The target is a DUF551 domain-containing protein from Pasteurellaceae.

Target sequence: MSKYFSYEGCEGEFSLHSTLDEAKSAAINEADKSYCYGGEWDGSFSEELQDGIRRTCFGVILGDFSLPTRPLTEAEKEEYGNDFNYMVEHPQLVEYNRNNGWIKCSEELPKVFDHNGFERSDVVMCFGVDEPDDETYVLAYMVQGNRFYGFNGECTKIRYWRPLPIPPQEFMDKS

Starting minibinder sequence: MSSSLTLLSAAKFNGVWYYLVKYTDDDDDDDDDYIILVYYYEDDDDDEAYVVVFKNDNILYSFYL

Predicted structure:
Amino acid sequence: MSKYFSYEGCEGEFSLHSTLDEAKSAAINEADKSYCYGGEWDGSFSEELQDGIRRTCFGVILGDFSLPTRPLTEAEKEEYGNDFNYMVEHPQLVEYNRNNGWIKCSEELPKVFDHNGFERSDVVMCFGVDEPDDETYVLAYMVQGNRFYGFNGECTKIRYWRPLPIPPQEFMDKS
Amino acid sequence: MSSSLTLLSAAKFNGVWYYLVKYTDDDDDDDDDYIILVYYYEDDDDDEAYVVVFKNDNILYSFYL
């Protein structure tokens, strides 16, 4: 699951978004607000305002940190009483979009949809093995039961998959 | 010195053929392997194809053919 951000460069405001489109729209809106602000104040565009608008951006978060907690031990409960209910542990790095865009089947599977009464995924690019040194690329779709099917039938062991790149809109419109 | 094209896989869905091809260039010392994905409509009036070339799991280049 990916995280997206927008950054407003004049005030330094950082915001999180669920989709890239939301992050992009937020950045556009903030740049537009900053531009309109310059116009309302005598039309003056100081170097600092210009630089602030140029710093406004959006993007994808490749990694951040989780902050785990644990229950108090019995000794800690005695020492701290009811002052707090948990201990904060060392931050752990969380990385998104690992493996150059490949998704481990053990972590996430392609979505299955109803396609004219047949529940299957879209075609995805897969990387699979029968043995560690027999890896191959295969185009396949997945059905219920986490089974992948390629051109020659059921795939034996798909360990990784990724969505196919989206073709340009004019190619898509020809369907 | 040789280079080769190997059809790795194919699929068809919603009127689109997909082909996955490996290209191996044996002409240099590094033996570069490329993965080529081709999208292809079966419409006889419109035989355009979209091609995506990967190296090391990254998109290098894409184009119409």
């Amino acid at each position: 699951m990916s995280k997206y951000f927008s950054y407003e460069g004049c005030e330094g405001e950082f915001s999180l978004h669920s989709t890239l489109d939301e992050a992009k729209s937020a950045a556009i809106n903030e740049a537009d607000k900053s531009y309109c602000y310059g116009g309302e104040w005598d039309g003056s565009f100081s170097e600092e305002l210009q630089d602030g608008i140029r710093r406004t951006c959006f993007g994808v978060i490749l990694g951040d940190f989780s902050l785990p907690t644990r229950p108090l031990t019995e000794a800690e409960k005695e020492e701290y009483g009811n002052d707090f209910n948990y201990m904060v542990e060392h931050p752990q790095l969380v990385e998104y979009n690992r493996n150059n865009g490949w998704i481990k089947c053990s972590e996430e599977l392609p979505k299955v949809f109803d396609h004219n009464g047949f529940e299957r995924s879209d075609v995805v690019m897969c990387f699979g093995v029968d043995e560690p040194d027999d890896e191959t690329y295969v185009l396949a779709y997945m059905v219920q039961g986490n089974r992948f099917y390629g051109f020659n039938g059921e795939c034996t062991k798909i360990r990784y998959w990724r969505p196919l790149p989206i073709p340009p809109q004019e190619f898509m419109d020809k369907s | 010195m040789s280079s080769s094209l190997t059809l790795l896989s194919a699929a068809k869905f919603n009127g689109v053929w997909y082909y996955l091809v490996k290209y191996t260039d044996d002409d240099d010392d590094d033996d570069d392997d490329y993965i080529i994905l081709v999208y292809y409509y079966e419409d006889d009036d419109d035989d355009e194809a979209y091609v995506v070339v990967f190296k090391n799991d990254n998109i290098l280049y894409s184009f119409y053919l």

Every structure and outcome here is a computed prediction, with no affinity measured.

Q: The starting binder is the first template. Its Tyr41 hydrogen-bonds to the backbone of target Phe171, Tyr50 lies against target Pro167, Pro168 and Phe171, and Ile59 meets target Pro165. What does Y41D+Y50W+I59E do?

A: Predicted affinity decreases sharply, and no reliable pose emerges. Two new acids facing nonpolar surface are a plausible cause.

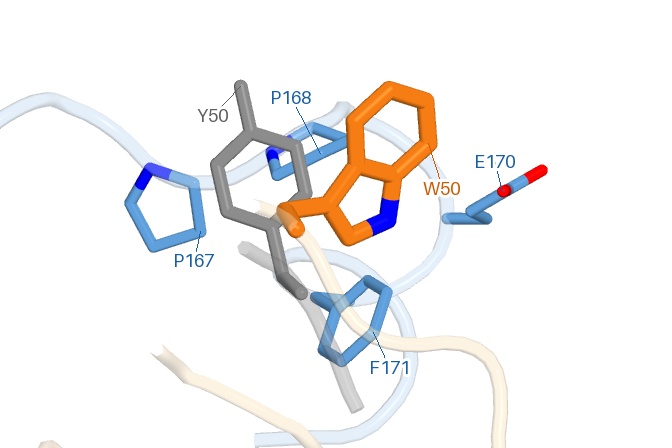
Y50W near target Pro167, Pro168 and Phe171, with the old side chain gray, the new one orange and target residues blue. Dashes in these pictures mark polar contacts in a single prediction; the discussion ignores those that don't recur across predictions.

Q: Binder Phe54 covers target Met125 and Pro165, Asp57 hydrogen-bonds to target Trp102 and Tyr137, and Ala10 and Asn56 make only glancing contact. How does A10Y+F54I+N56H+D57V fare?

A: It falls far behind in the prediction. Without a dependable pose the cause is uncertain, though isoleucine may not fill the space of the Phe54 ring.

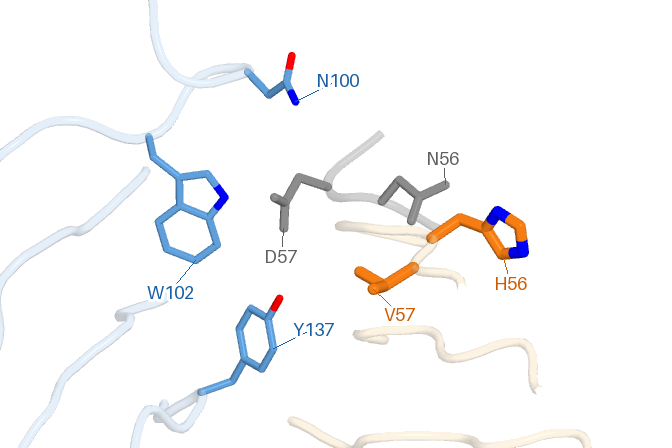
D57V and N56H laid onto the template's pose, near target Asn100, Trp102 and Tyr137.

Q: Binder Phe13 sits among target His115, Arg120, Asp122 and Val123, and Tyr18 touches target Val123 and Leu164. What if both change along with Asp57, in F13Q+Y18A+D57G?

A: This candidate outperforms in silico and becomes the template. Gln13 hydrogen-bonds to Arg120 and the Val123 backbone, so an amide may suit this polar patch. Ala18 gives up most contact, while Gly57 bonds to target Trp102 through its backbone and binder Asn58 gains a bond to target Asn100. No single substitution can be credited.

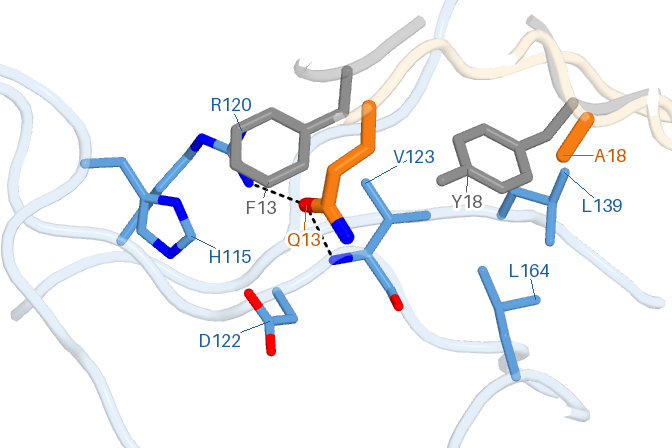
F13Q and Y18A near target His115, Arg120, Asp122, Val123, Leu139 and Leu164.

Q: Binder Leu20 rests on target Tyr137, Val138 and Leu139. Tyr39 bonds to the target's Pro165 backbone, Tyr41 to its backbone from Phe171 to Lys174, and Asp44 has no lasting partner. What follows from L20M+Y39A+Y41V+D44Q?

A: It is predicted to bind much more weakly, with no trustworthy pose. Removing both tyrosines probably sacrifices hydrogen bonds and nonpolar contact together.

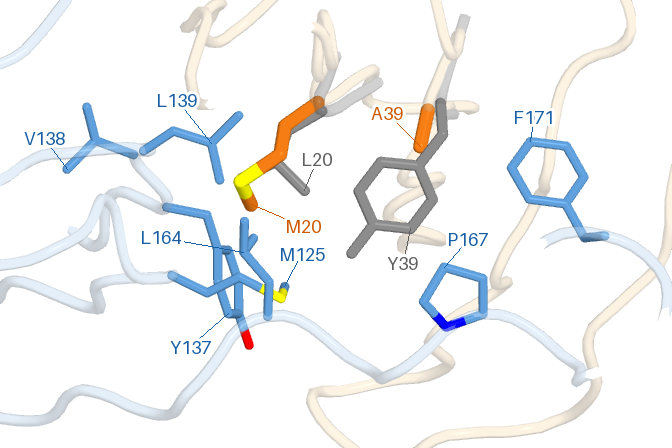
L20M and Y39A near target Tyr137, Val138, Leu139, Pro167 and Phe171.

Q: Binder Gln13 bonds to target Arg120, Asp46 grazes target Lys174, and Tyr50 and Val52 cover the target's prolines. Is Q13Y+D46E+Y50E+V52L expected to help or hurt?

A: It is expected to hurt. Tyr13 contacts target Leu164 and Pro167 instead, and Glu50 keeps only Pro168. A carboxylate is probably a poor replacement for a ring on this nonpolar surface.

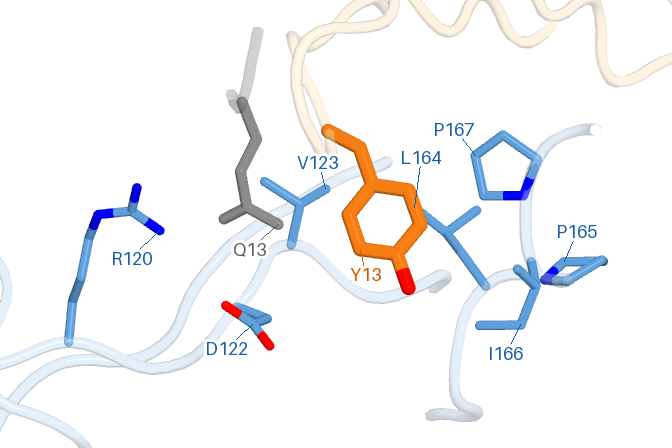
Q13Y with target Arg120, Asp122, Val123 and Leu164 through Pro167.

Q: Binder Glu48 forms a salt bridge with target Lys174, while Tyr50 and Phe54 cover target prolines, with Phe54 also on Met125. What about E48D+Y50L+F54L?

A: It underperforms badly in silico and finds no convincing pose. Leucine may lack the broad face these aromatic positions need, and aspartate has less reach than glutamate.

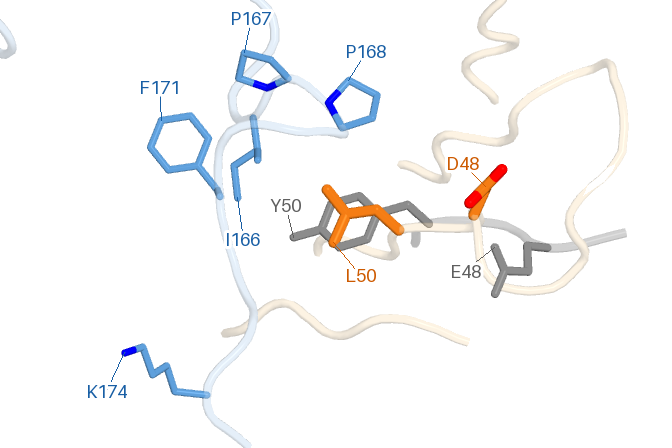
Y50L and E48D near target Pro167, Pro168, Phe171 and Lys174.

Q: Binder Ala10 touches target Phe151 and Ala18 brushes target Leu139, while Tyr41 and Glu48 hold the target's tail around Phe171 and Lys174. What does A10Q+A18Y+Y41L+E48R bring?

A: Predicted affinity increases, making this the template. Gln10 stays on Phe151, and the restored Tyr18 meets target Leu164. Leu41 lies against Phe171, while Arg48 bonds to the backbone of target Glu170, Phe171 and Asp173. Arginine may take over the backbone bonding that Tyr41 provided, leaving leucine to supply nonpolar contact.

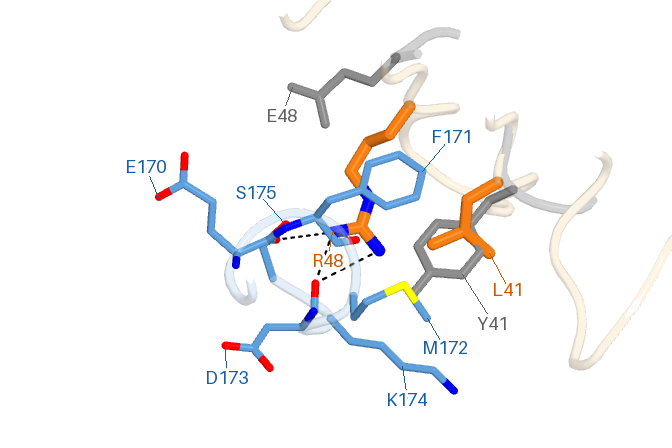
Y41L and E48R beside target Glu170 through Ser175.

Q: Binder Arg48, Tyr50 and Tyr64 surround target Phe171, and Tyr64 also bonds to target Glu170. How does R48K+Y50W+Y64V compare?

A: It comes out ahead in the prediction and is the new template. Trp50 spans target Pro165, Ile166, Pro167, Pro168 and Phe171. Lys48 keeps two of arginine's backbone partners, and Val64 touches just Phe171. The larger ring plausibly suits the proline surface, suggesting that the first candidate's trouble lay in its acids.

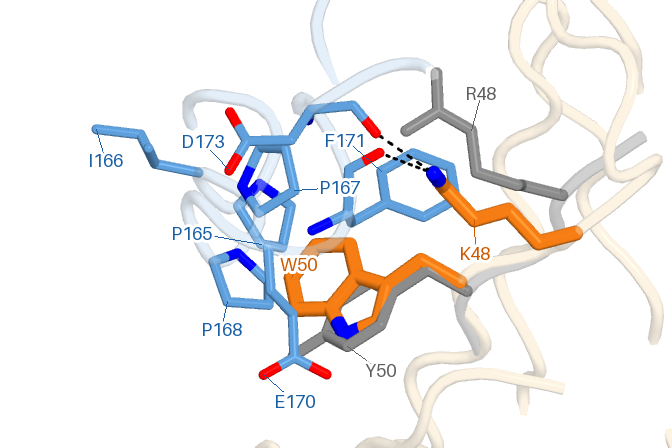
Y50W and R48K beside target Pro165 through Pro168, Phe171 and Asp173.

Q: Binder Leu20 lies on target Tyr137 through Leu139, Asp43 skims target Lys174, and Asp46 now bonds to target Ser175. What happens with L20F+D43R+D46Q?

A: Predicted affinity decreases steeply. Phe20 adds target Met125 and Arg43 bonds to the target's Asp173 backbone, while Gln46 loses its partner. These contacts do not explain so large a drop, although position 20 may be sensitive to shape.

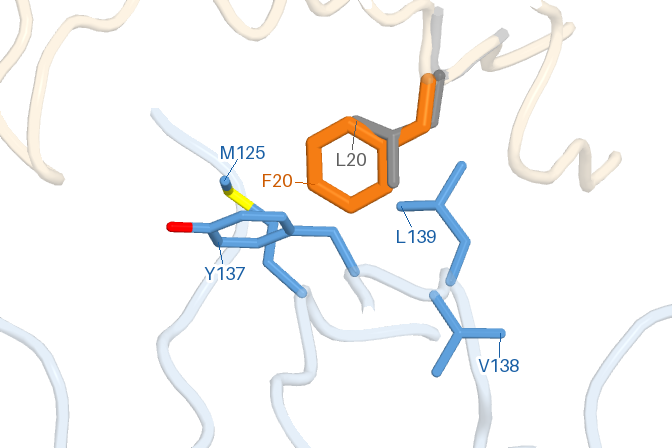
L20F against target Met125, Tyr137, Val138 and Leu139.

Q: Binder Leu41 touches target Phe171 and Met172, Ala49 grazes Phe171, Phe54 meets target Met125, and Gly57 bonds to target Trp102. Where does L41Q+A49G+F54L+G57V land?

A: It lands far behind in the prediction. Gln41 and Leu54 largely lose contact, Val57 presses on Trp102 and Met125, and the pose shifts. Lost nonpolar packing or a branched side chain in the loop could be responsible.

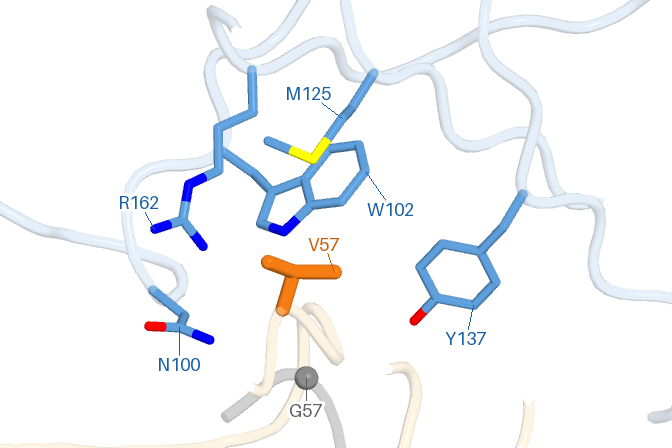
G57V near target Asn100, Trp102, Met125, Tyr137 and Arg162.

Q: Binder Val16 and Trp17 have no steady partners, and Lys48 bonds to the backbone of target Phe171 and Asp173. What is the effect of V16I+W17T+K48R?

A: Predicted affinity is essentially unchanged, so the template stays. Ile16 reaches target Met172 as binder Leu41 loses it. Arg48 makes the same bonds as lysine, suggesting that either long, basic side chain serves.

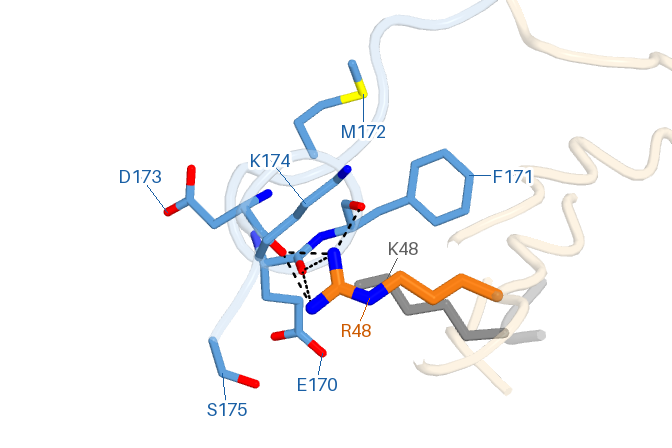
K48R beside target Glu170 through Ser175.

Q: Binder Leu37 sits between target Leu139 and Pro165, Tyr39 bonds to the Pro165 backbone, and Ala49 is barely engaged. How does L37A+Y39F+A49Q do?

A: It is expected to hurt greatly. Ala37 loses both partners, and Phe39, lacking a hydroxyl, loses the hydrogen bond along with target Pro167. Either loss could weaken the middle of the interface.

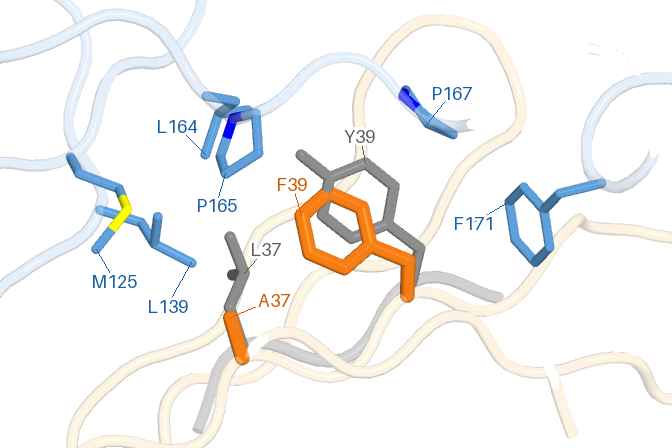
Y39F and L37A near target Leu139, Leu164, Pro165, Pro167 and Phe171.

Q: Binder Ala11 touches target Val123 and Leu139, Tyr40 brushes target Phe171, and Trp50 covers the target's prolines. What does A11Q+Y40R+W50F change?

A: It is predicted to bind about as tightly, and is not carried forward. Gln11 adds bonds to the backbone of target Leu139 and Tyr149. Phe50 covers less, but binder Val52 and Val64 pick up proline contacts, perhaps compensating.

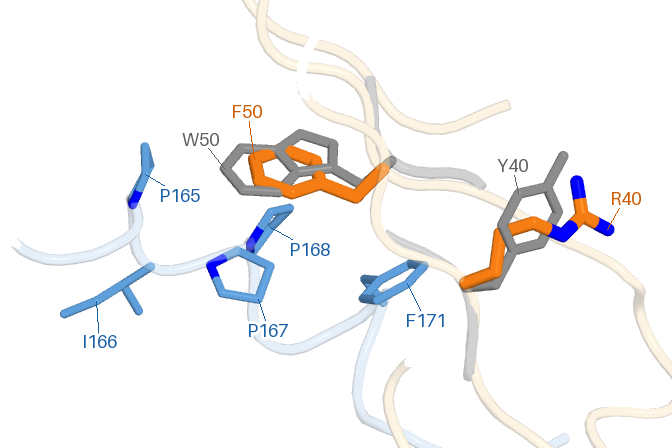
W50F and Y40R near target Pro165 through Pro168 and Phe171.

Q: Binder Tyr19 grazes target Leu139, beside Leu20, and Tyr39 holds the target's Pro165 backbone. What comes of Y19K+L20S+Y39F?

A: The candidate is predicted to bind far more weakly, and its pose is unresolved. Serine probably leaves the nonpolar patch under Leu20 uncovered, and the Tyr39 hydroxyl is again missing.

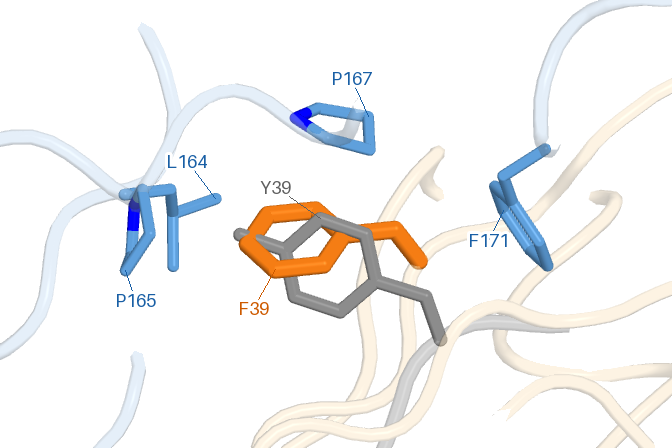
Y39F laid onto the template's pose, near target Leu164, Pro165, Pro167 and Phe171.

Q: Binder Gln10 touches target Phe151, Gln13 bonds to target Arg120, Leu41 meets target Phe171 and Met172, and Phe54 meets target Met125. How about Q10E+Q13R+L41E+F54T?

A: It underperforms severely in silico, without a credible pose. Arg13 might repel Arg120, and two nonpolar contacts pass to charged or polar side chains.

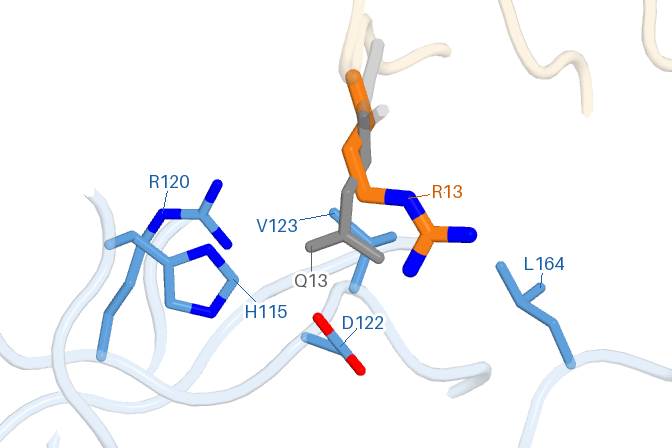
Q13R near target His115, Arg120, Asp122, Val123 and Leu164.

Q: Binder Tyr18 rests on target Leu164, with Gln10, Leu41 and Phe54 placed as before. What does Q10N+Y18E+L41D+F54S do?

A: Predicted affinity decreases markedly, and the pose cannot be pinned down. Acids facing target Leu164 and Phe171 would likely be costly to bury, and serine offers Met125 little.

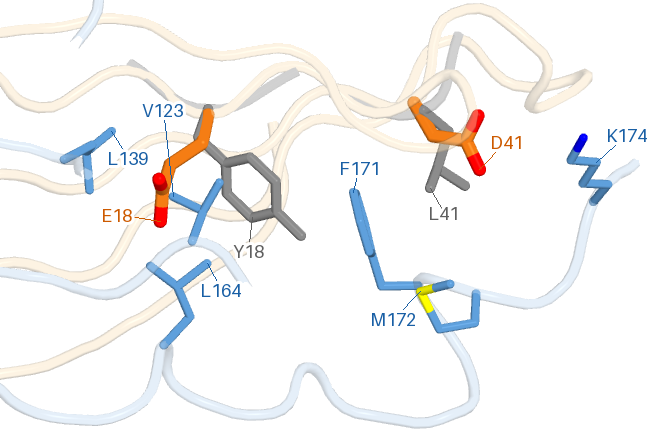
L41D and Y18E laid onto the template's pose, near target Val123, Leu164, Phe171 and Met172.

Q: Binder Gln10 meets target Phe151, Asp46 bonds to target Ser175, Asn56 is free, and Ile59 lies on target Pro165. How does Q10R+D46N+N56H+I59T fare?

A: It comes out behind in the prediction. Arg10 keeps Phe151, but Asn46 loses Ser175 and Thr59 leaves Pro165. The smaller, more polar threonine may cover the proline poorly.

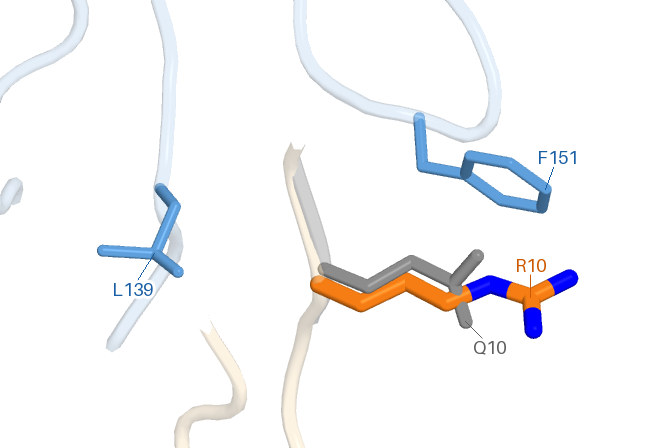
Q10R near target Leu139 and Phe151.

Q: Binder Gln13 bonds to target Arg120 and Val123, Ile35 touches target Tyr137, and Val64 touches target Phe171. What follows from Q13G+I35V+V64I?

A: It performs on a par in silico, and the template stands. Gly13 loses contact, Val35 keeps Tyr137, and Ile64 adds target Glu170. The Gln13 bonds appear dispensable, or offset by gains such as binder Asp33 bonding to Tyr137.

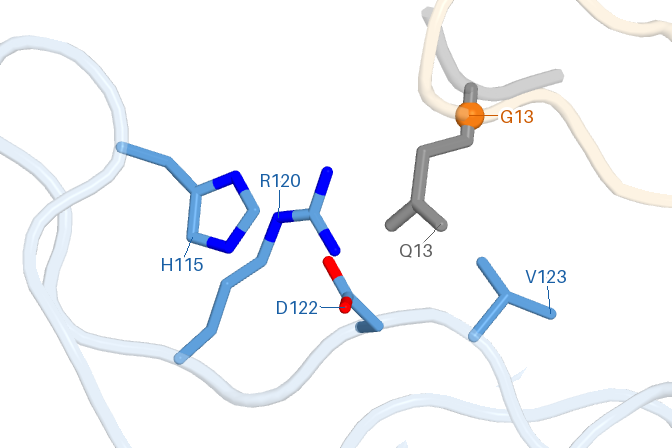
Q13G near target His115, Arg120, Asp122 and Val123.

Q: Binder Gln10 touches target Phe151, Tyr19 skims target Leu139, Leu37 bridges Leu139 and target Pro165, and Asp46 bonds to target Ser175. What is the result of Q10L+Y19I+L37Y+D46R?

A: It is predicted to bind more weakly. Leu10 keeps Phe151, but the other three new residues make no lasting contact, and binder Tyr39 loses its Pro165 bond. Tyrosine may fit poorly where leucine sat.

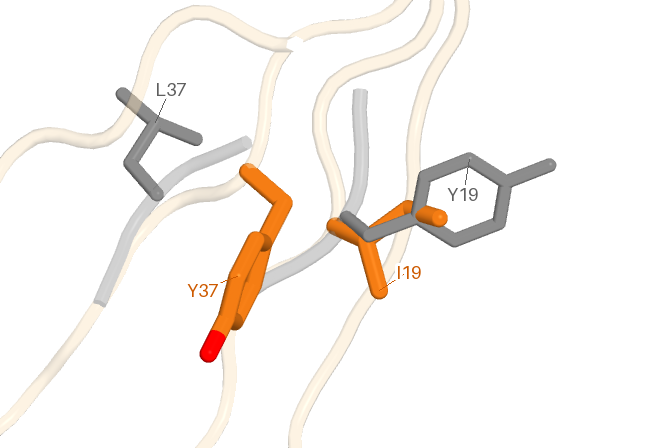
L37Y and Y19I with the old binder laid onto the new pose, and no target residue near enough to draw.

The best design is the template produced by R48K+Y50W+Y64V. It has a confidently modelled interface and is predicted to bind far more tightly than the start. Its net substitutions are A10Q+F13Q+Y41L+E48K+Y50W+D57G+Y64V.

Final sequence: MSSSLTLLSQAKQNGVWYYLVKYTDDDDDDDDDYIILVYYLEDDDDDKAWVVVFKNGNILYSFVL

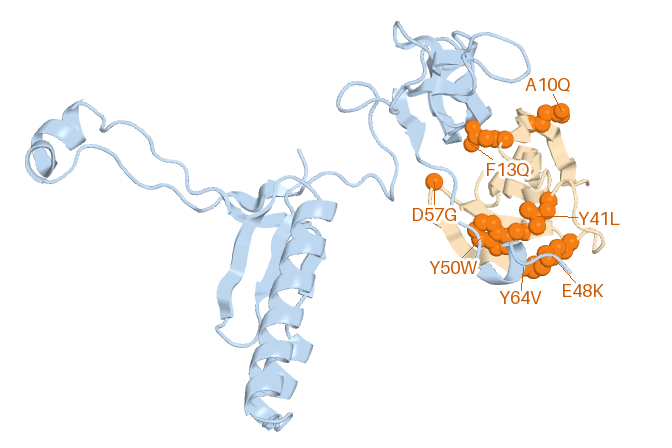
The final complex, with the target pale blue, the binder pale orange and side chains that differ from the start as orange spheres.

Because substitutions always came in groups, lessons about single positions remain inferences. The predictions favor a nonpolar strand surface over target Met125, Tyr137 through Leu139, and Pro165 through Phe171. Binder Leu20, Leu37, Tyr39, Phe54 and Ile59 appear to carry it, since every candidate that replaced one fell behind. Tyr39 also offers its hydroxyl to the Pro165 backbone.

Along the target's prolines and tail, the predictions favor an aromatic ring at binder position 50, leucine at 41, and lysine or arginine at 48 to bond with the backbone. Asp46 is worth keeping, and glycine suits the loop at 57. Binder positions 11, 13, 35 and 64 allow some variation. The predictions argue against acids at 18, 41, 50 or 59, valine at 57, and changes of size or shape at 20, 37 or 54.